Fitting a minibinder to a halobacterial ABM domain

A proline near the end of a helix, with acidic side chains and greasy patches around it, marked the site on our target, an ABM domain-containing protein from Halobacteria. Every structure here was computed, and every verdict on binding was drawn from those models, with nothing measured.

The target had this sequence: MLVVHAAFPIDPDRIDEALDHAETLVAESNREDGVIDYRAARDVEDGAMLRFFERYEDAEAFESHSRTDHFEAFEAALPDLLAGEPEVWQFEVESAAQLDL

The starting minibinder, 87 residues long, had this one: GREMSRAELREFRKRPKNFAKLVFLVYLALKRGEPVDVEELAERFGGTPEEIRRFAESFREYYERARAEGIIPFLAMLRFSQAVNSN

Co-folded model of the target and the binder:
Amino acid sequence: MLVVHAAFPIDPDRIDEALDHAETLVAESNREDGVIDYRAARDVEDGAMLRFFERYEDAEAFESHSRTDHFEAFEAALPDLLAGEPEVWQFEVESAAQLDL
Amino acid sequence: GREMSRAELREFRKRPKNFAKLVFLVYLALKRGEPVDVEELAERFGGTPEEIRRFAESFREYYERARAEGIIPFLAMLRFSQAVNSN
């Protein structure tokens, strides 16, 4: 399983526009084969920091995601939305389980 | 064309008003197979059209090498940006 965490510093004057783009990206990404879960959130310490939490079955699923129309649409919008450089972390995970509570 | 050296890239990165956005726009042009509009980018971000052309050539060579190694397009662009920033 591949886990990706991404952080996008957004121009505070453009945050509502960025959230609209992110909403579409999240909805379409969750329909992809090989995407286990795809979520976006605003950072509680910086409301203009847009964070993504992504789970893929494997690296091929992540590569396929990067070629989708909805990813490319988000990518094309980023230059006018960003206030700084994105940060992306990849985690190769041997096992994952939701805890039974 | 003629790419920039690592030292030239470090000095060039200081001149454009928004270097991260410039990198991103060059990346999008290359990904789409479109020519880089060096005159427009020089007007928007600073530098000369020749400096933009040399920068774009340096990015293209880095990007193509990263792509040949199997790095996805978006991450290849981020790797370049981080490599230039860390020096």
């Amino acid at each position: 399983m591949l886990v990706v965490h991404a952080a996008f510093p957004i121009d505070p004057d453009r945050i509502d526009e960025a959230l609209d783009h992110a909403e579409t990206l999240v909805a379409e990404s969750n329909r992809e084969d090989g995407v286990i879960d795809y979520r976006a959130a605003r950072d509680v310490e910086d409301g203009a920091m847009l964070r993504f939490f992504e789970r893929y079955e494997d690296a091929e699923a992540f590569e396929s995601h990067s070629r989708t129309d909805h990813f490319e649409a988000f990518e094309a919008a980023l230059p006018d939305l960003l206030a700084g450089e994105p940060e992306v972390w990849q985690f190769e995970v041997e096992s994952a389980a939701q805890l039974d509570l | 064309g003629r790419e920039m050296s690592r030292a030239e890239l470090r000095e060039f990165r200081k001149r454009p008003k928004n270097f991260a956005k410039l990198v991103f726009l060059v990346y999008l042009a290359l990904k789409r197979g479109e020519p880089v509009d060096v005159e427009e980018l020089a007007e928007r971000f600073g530098g000369t059209p020749e400096e933009i052309r040399r920068f774009a050539e340096s990015f293209r060579e880095y990007y193509e090498r990263a792509r040949a190694e199997g790095i996805i397009p978006f991450l290849a662009m981020l790797r370049f940006s981080q490599a230039v920033n860390s020096n």

That proline was the target's P79. The binder's second helix lay across it with K21, F24, L25 and L28, while Y27 and K31 reached the target's E75. From the binder's fifth helix, F74, L75 and L78 met the target's F8, F62, F71 and V88, among others. Each design was made from the best one so far, the template, and compared with it.

1. Swapping F24A and N85S together gave a better predicted binder, which became the template. In the second helix, the phenylalanine had covered the target's E75, L78, P79 and L82, of which alanine touched only P79. The loop serine kept asparagine's hydrogen bond to target E85, and binder R13 gained a salt bridge to that glutamate. Shedding the ring may have let the binder settle differently, but neither swap was tested alone.

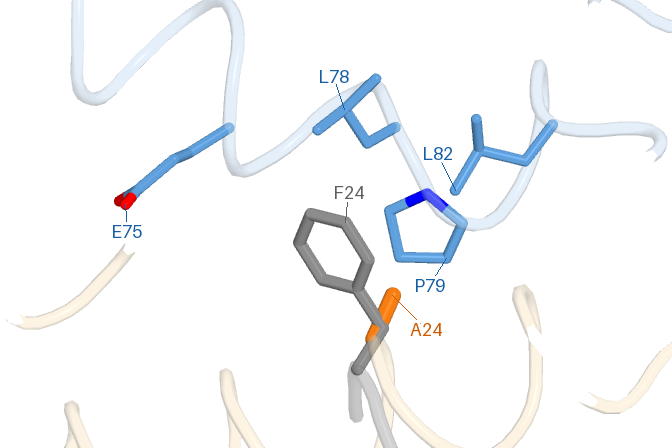
The F24A swap beside target E75, L78, P79 and L82, with the old side chain gray, the new one orange and the target's residues blue. The close-ups each come from a single predicted structure, whose polar contacts are dashed; the discussion ignores those that don't recur across predictions.

2. L25S, in the second helix, also made a better predicted binder and was carried forward. Leucine had rested on target P79, which serine only grazed. Meanwhile binder A20 reached target L82, and binder K21 engaged the target's D11 and the backbone of its D80. A smaller side chain over the proline perhaps let its neighbors come closer.

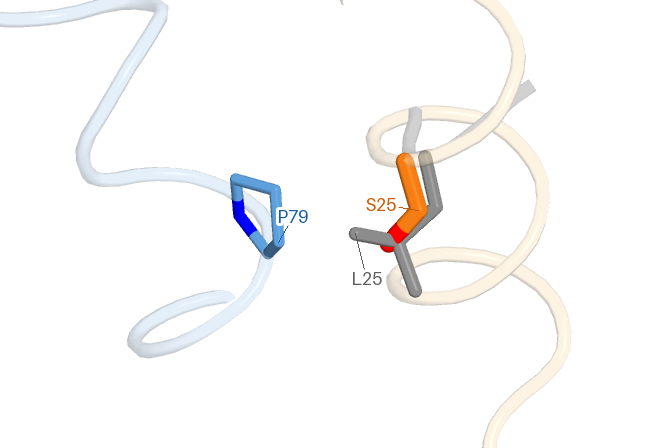
The L25S swap next to target P79.

3. With F74W in the fifth helix, the design was a far poorer predicted binder, and the template stood. Tryptophan touched the same target residues as phenylalanine had, F8, F71, E75 and L78, so the contacts did not explain the drop. Possibly the larger ring fitted this aromatic patch awkwardly.

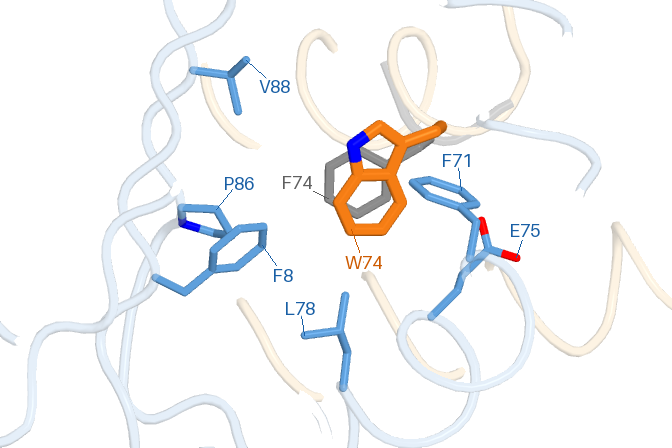
The F74W swap among target F8, F71, E75, L78, P86 and V88.

4. P16E produced a better predicted binder and joined the template. Neither residue at this loop position made lasting contact with the target. Nearby, binder R13 and F19 settled against target E85, and binder K21 replaced N18 in hydrogen bonding to the backbone of target L82, while losing its salt bridge to target D11. The benefit was presumably indirect, perhaps from freeing the loop of proline's backbone constraint.

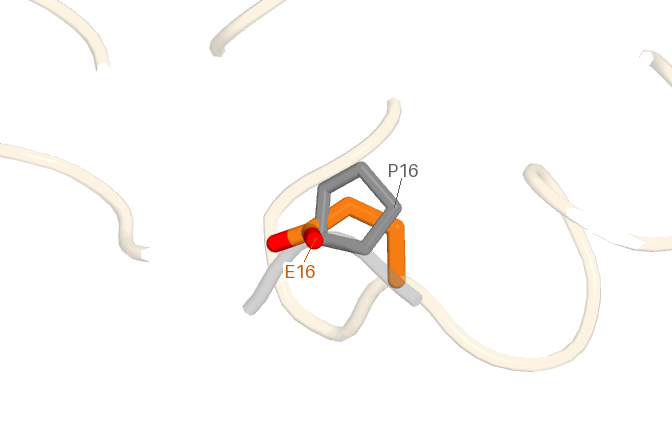
The P16E swap, with no target residue close enough to be drawn.

5. The S85R design was about as good a predicted binder as the template, and was not kept. By now the loop serine had no stable partner on the target, whereas arginine formed a salt bridge with target E87. An ion pair near the end of a chain may earn little once it has paid for lost water and mobility.

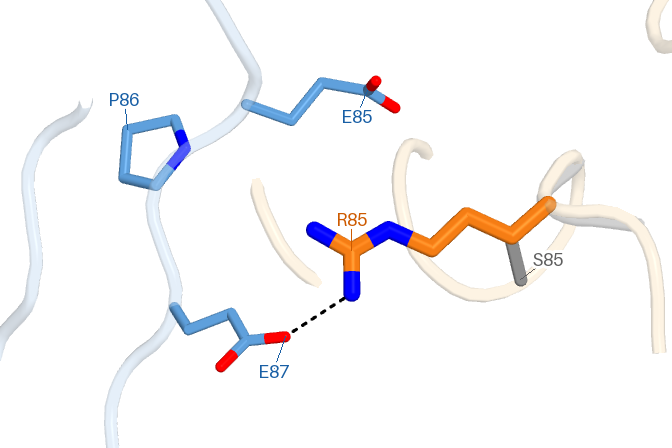
The S85R swap near target E85, P86 and E87.

6. Pairing K21Q with F74L yielded a poorer predicted binder, and both were dropped. Lysine had hydrogen bonded to the target backbone at P79, D80 and L82, where a helix ended; glutamine stayed close but bonded only to L82. Leucine kept phenylalanine's contacts with target F71 and E75 but lost target F8. Either loss could have been responsible.

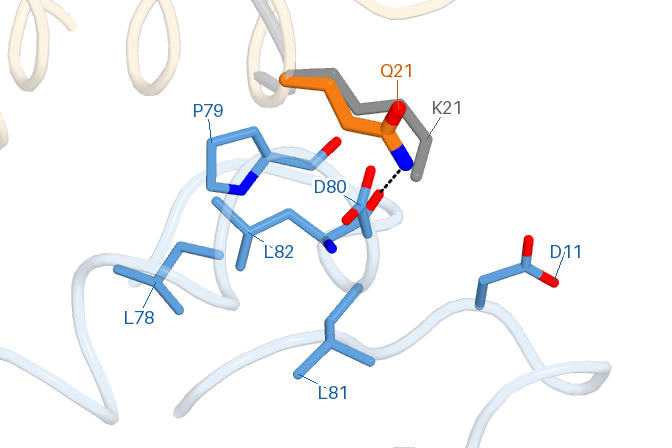
The K21Q swap with target D11, P79, D80 and L82.

7. S25L, which restored the original leucine, gave a poorer predicted binder, so serine stayed. Leucine again pressed on target P79, while binder R13 and F19 stopped packing against target E85 and binder A20 left target L82. Both directions of this swap thus suggested that bulk over the proline came at the expense of contacts farther along.

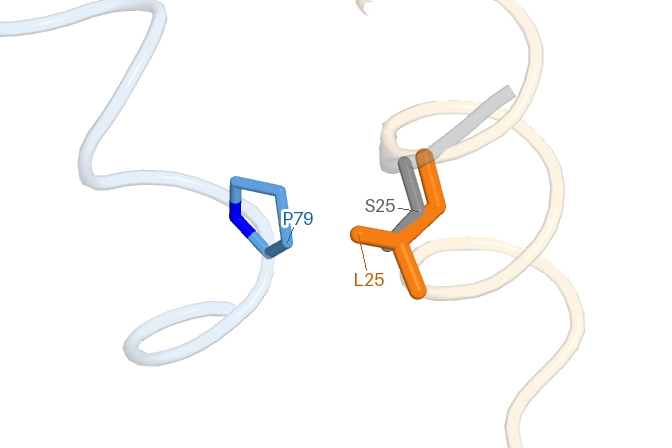
The S25L swap next to target P79.

8. After I72L, in a binder loop, the design was neither a better nor a poorer predicted binder, and the template was unchanged. Both isomers lay against target F62 and E63, although binder L75 lost touch with that phenylalanine. The position seemed to accept either branching pattern.

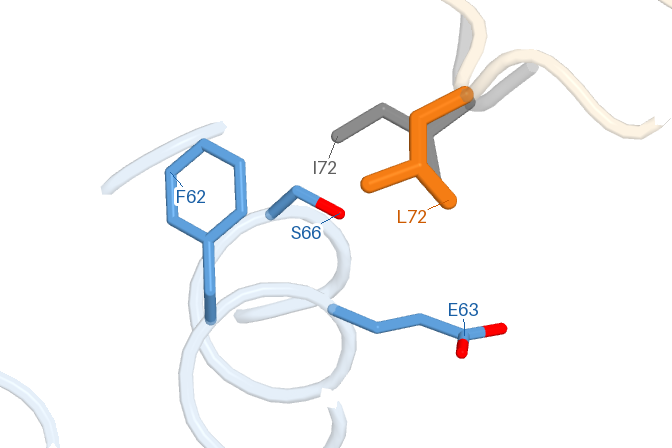
The I72L swap beside target F62, E63 and S66.

9. K31T made a much poorer predicted binder and was set aside. From the second helix, lysine had formed salt bridges with the target's E72 and E75. Threonine, short and uncharged, held no consistent contact at all. This pair of acids apparently called for a positive charge on a side chain long enough to reach them.

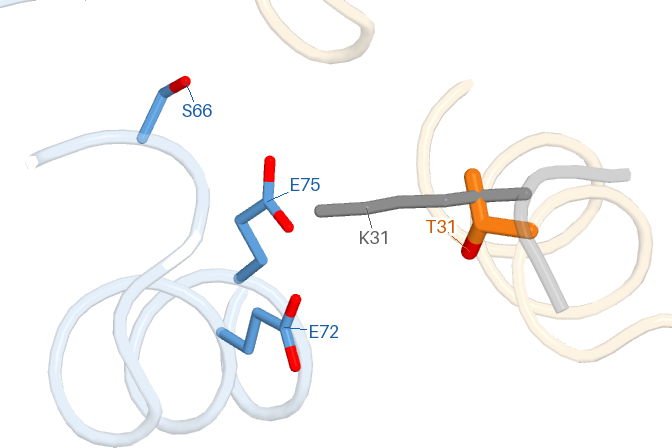
The K31T swap with target S66, E72 and E75.

10. L78V, in the fifth helix, left a comparable predicted binder, and the template kept its leucine. Valine held on to target V88 but no longer reached target P86, while binder L75 picked up a contact with target V88. That repacking may have offset the shorter side chain.

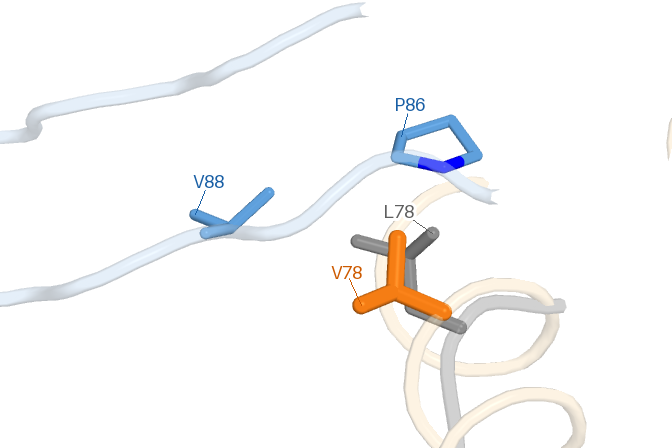
The L78V swap beside target P86 and V88.

11. The design carrying L28I and L78F was a far poorer predicted binder and went no further. Isoleucine met the same target residues as leucine had, E75, A76 and P79. Phenylalanine added target E87 to P86 and V88, while binder L75 lost target F62. A beta-branched residue in the second helix or a bulky ring in the fifth might have disturbed the fit, but the two could not be separated.

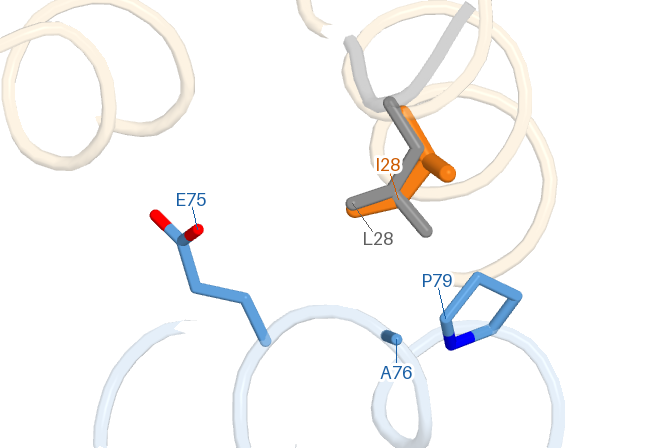
The L28I swap with target E75, A76 and P79.

12. Y27Q, in the second helix, resulted in a much poorer predicted binder, so tyrosine remained. Glutamine preserved the hydrogen bond to target E75 but not the ring's packing against it, and neighboring binder L28 slipped off target E75 and P79. The hydrogen bond alone seemed insufficient; the flat ring probably helped to seat this stretch of helix.

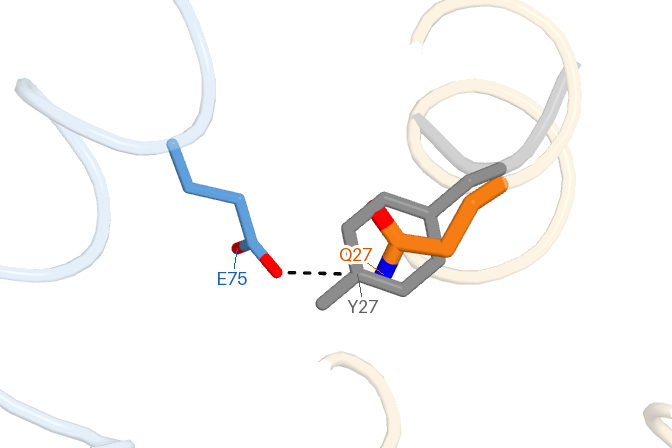
The Y27Q swap next to target E75.

13. Combining A20K with K31Y gave a far poorer predicted binder, and neither swap was kept. In the template, alanine had nestled against target L82, G84 and E85, and lysine had bridged target E72 and E75. The variant could not be placed reliably on the target, so its contacts were unknown. Crowding at binder position 20 and loss of charge at 31 were both plausible causes.

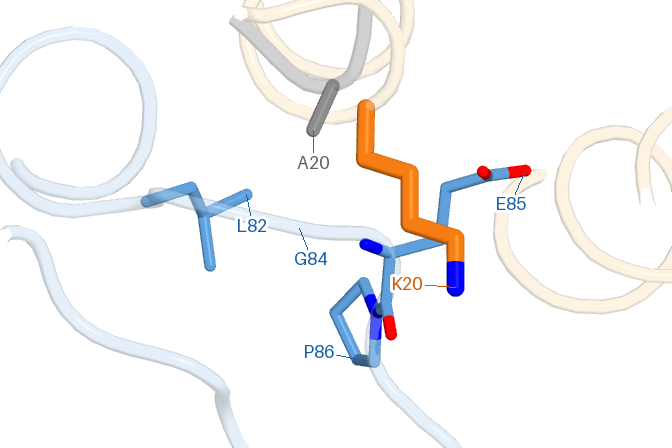
The A20K swap, with the variant laid onto the template's pose, near target L82, G84, E85 and P86.

14. R13K with K21I also made a far poorer predicted binder, leaving the template in place. In the first helix, lysine retained arginine's salt bridge to target E85 but not its packing. Isoleucine touched target P79 and L82, but its side chain could donate no hydrogen bonds to their backbone. That echoed design 6, although in both cases a second swap clouded the cause.

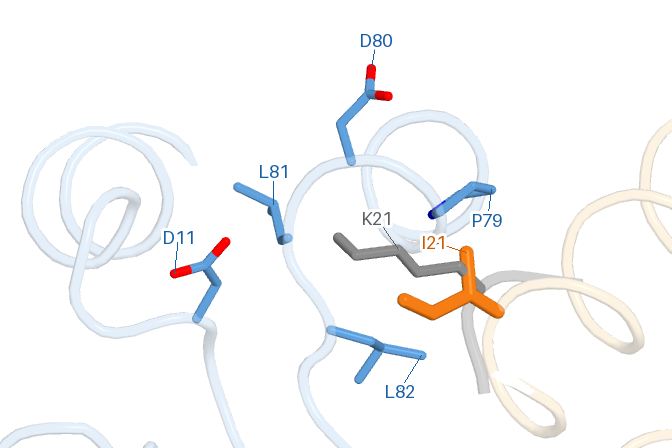
The K21I swap with target D11, P79, D80 and L82.

15. With A24W and L75W, the design was a much poorer predicted binder and was discarded. Alanine had touched target L78 and P79, and its replacement spread to target E75, L82 and P86. The other tryptophan added target V4, V88 and Q90 to F62. Yet binder F74 lost target F8 and E75, and binder L78 lost target P86. One or both large rings may have displaced well-seated neighbors.

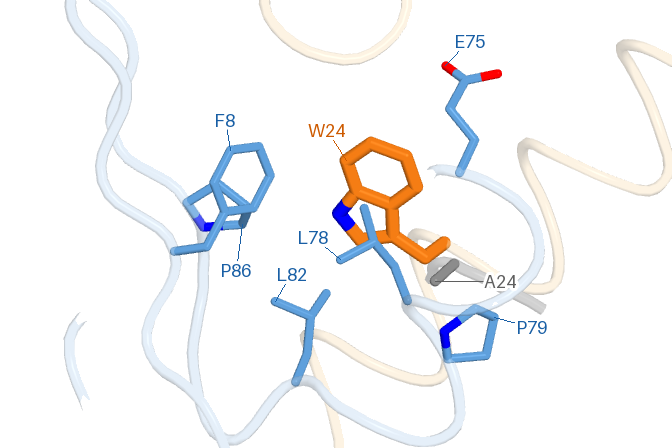
The A24W swap among target F8, E75, L78, P79, L82 and P86.

16. F19V, early in the second helix, gave a far poorer predicted binder and was not adopted. Phenylalanine had leaned on target E85, which valine scarcely reached. Binder R13 and S81 lost their hold on that glutamate too, though binder S85 gained one. The ring probably helped to organize the binder's side chains around it.

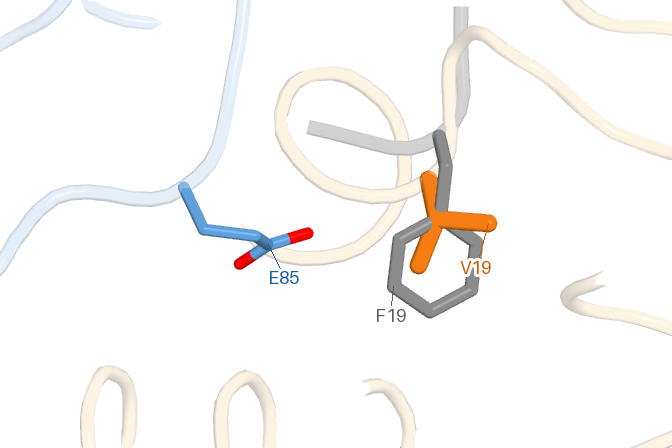
The F19V swap next to target E85.

17. K21R with L78V gave a predicted binder on a par with the template, which was retained. Arginine kept the hydrogen bonds to the backbone of target D80 and L82, merely rested on target P79, and added a salt bridge to target D11. Valine again gave up target P86. Since L78V alone had been neutral, arginine appeared to be a fair substitute for lysine.

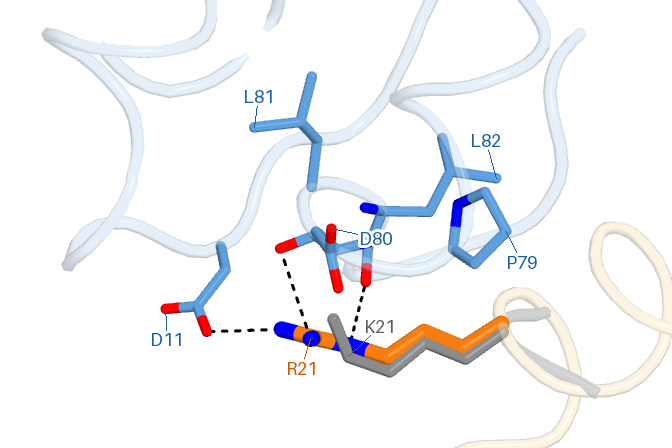
The K21R swap with target D11, P79, D80 and L82.

The best design overall was therefore design 4, which carried P16E, F24A, L25S and N85S. It was a far better predicted binder than the start, and its interface was modelled with confidence.

Its sequence was: GREMSRAELREFRKREKNFAKLVASVYLALKRGEPVDVEELAERFGGTPEEIRRFAESFREYYERARAEGIIPFLAMLRFSQAVSSN

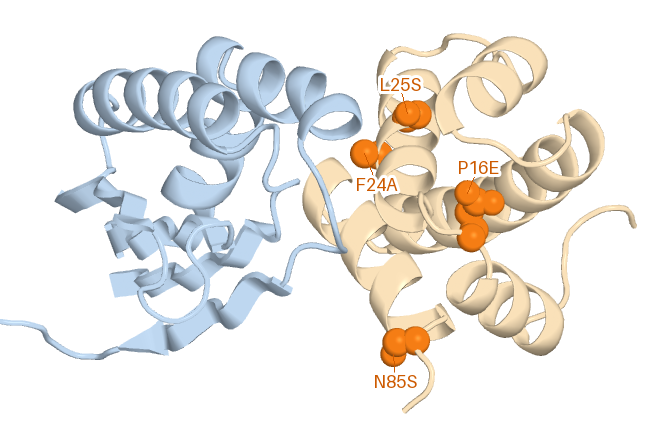
The whole final complex, with the target pale blue, the binder pale orange and the side chains that differ from the start as orange spheres.

So what did this target want? The predictions favored a long, positive side chain at binder position 31, facing target E72 and E75. Less directly, they favored lysine or arginine at binder position 21, donating hydrogen bonds to the backbone at the end of the target's helix. They also favored aromatic rings against the target's glutamates, with binder Y27 on target E75 and binder F19, alongside R13, on target E85. Phenylalanine was the best residue tried at binder position 74, against target F8 and F71, while the binder accepted isoleucine or leucine at 72 and leucine or valine at 78.

Over the target's P79, the predictions favored small residues: serine at binder position 25 and, less certainly, alanine at 24. They also preferred glutamate to proline at binder position 16, away from direct contact. The things to avoid were removing the charge at 31, stripping the rings from 19 or 27, and adding bulk at 25 or 74. Large residues at 20, 24, 75 and 78 were suspect too, though judged only in paired swaps. On this surface, touching more of the target was no guarantee of a better predicted binder.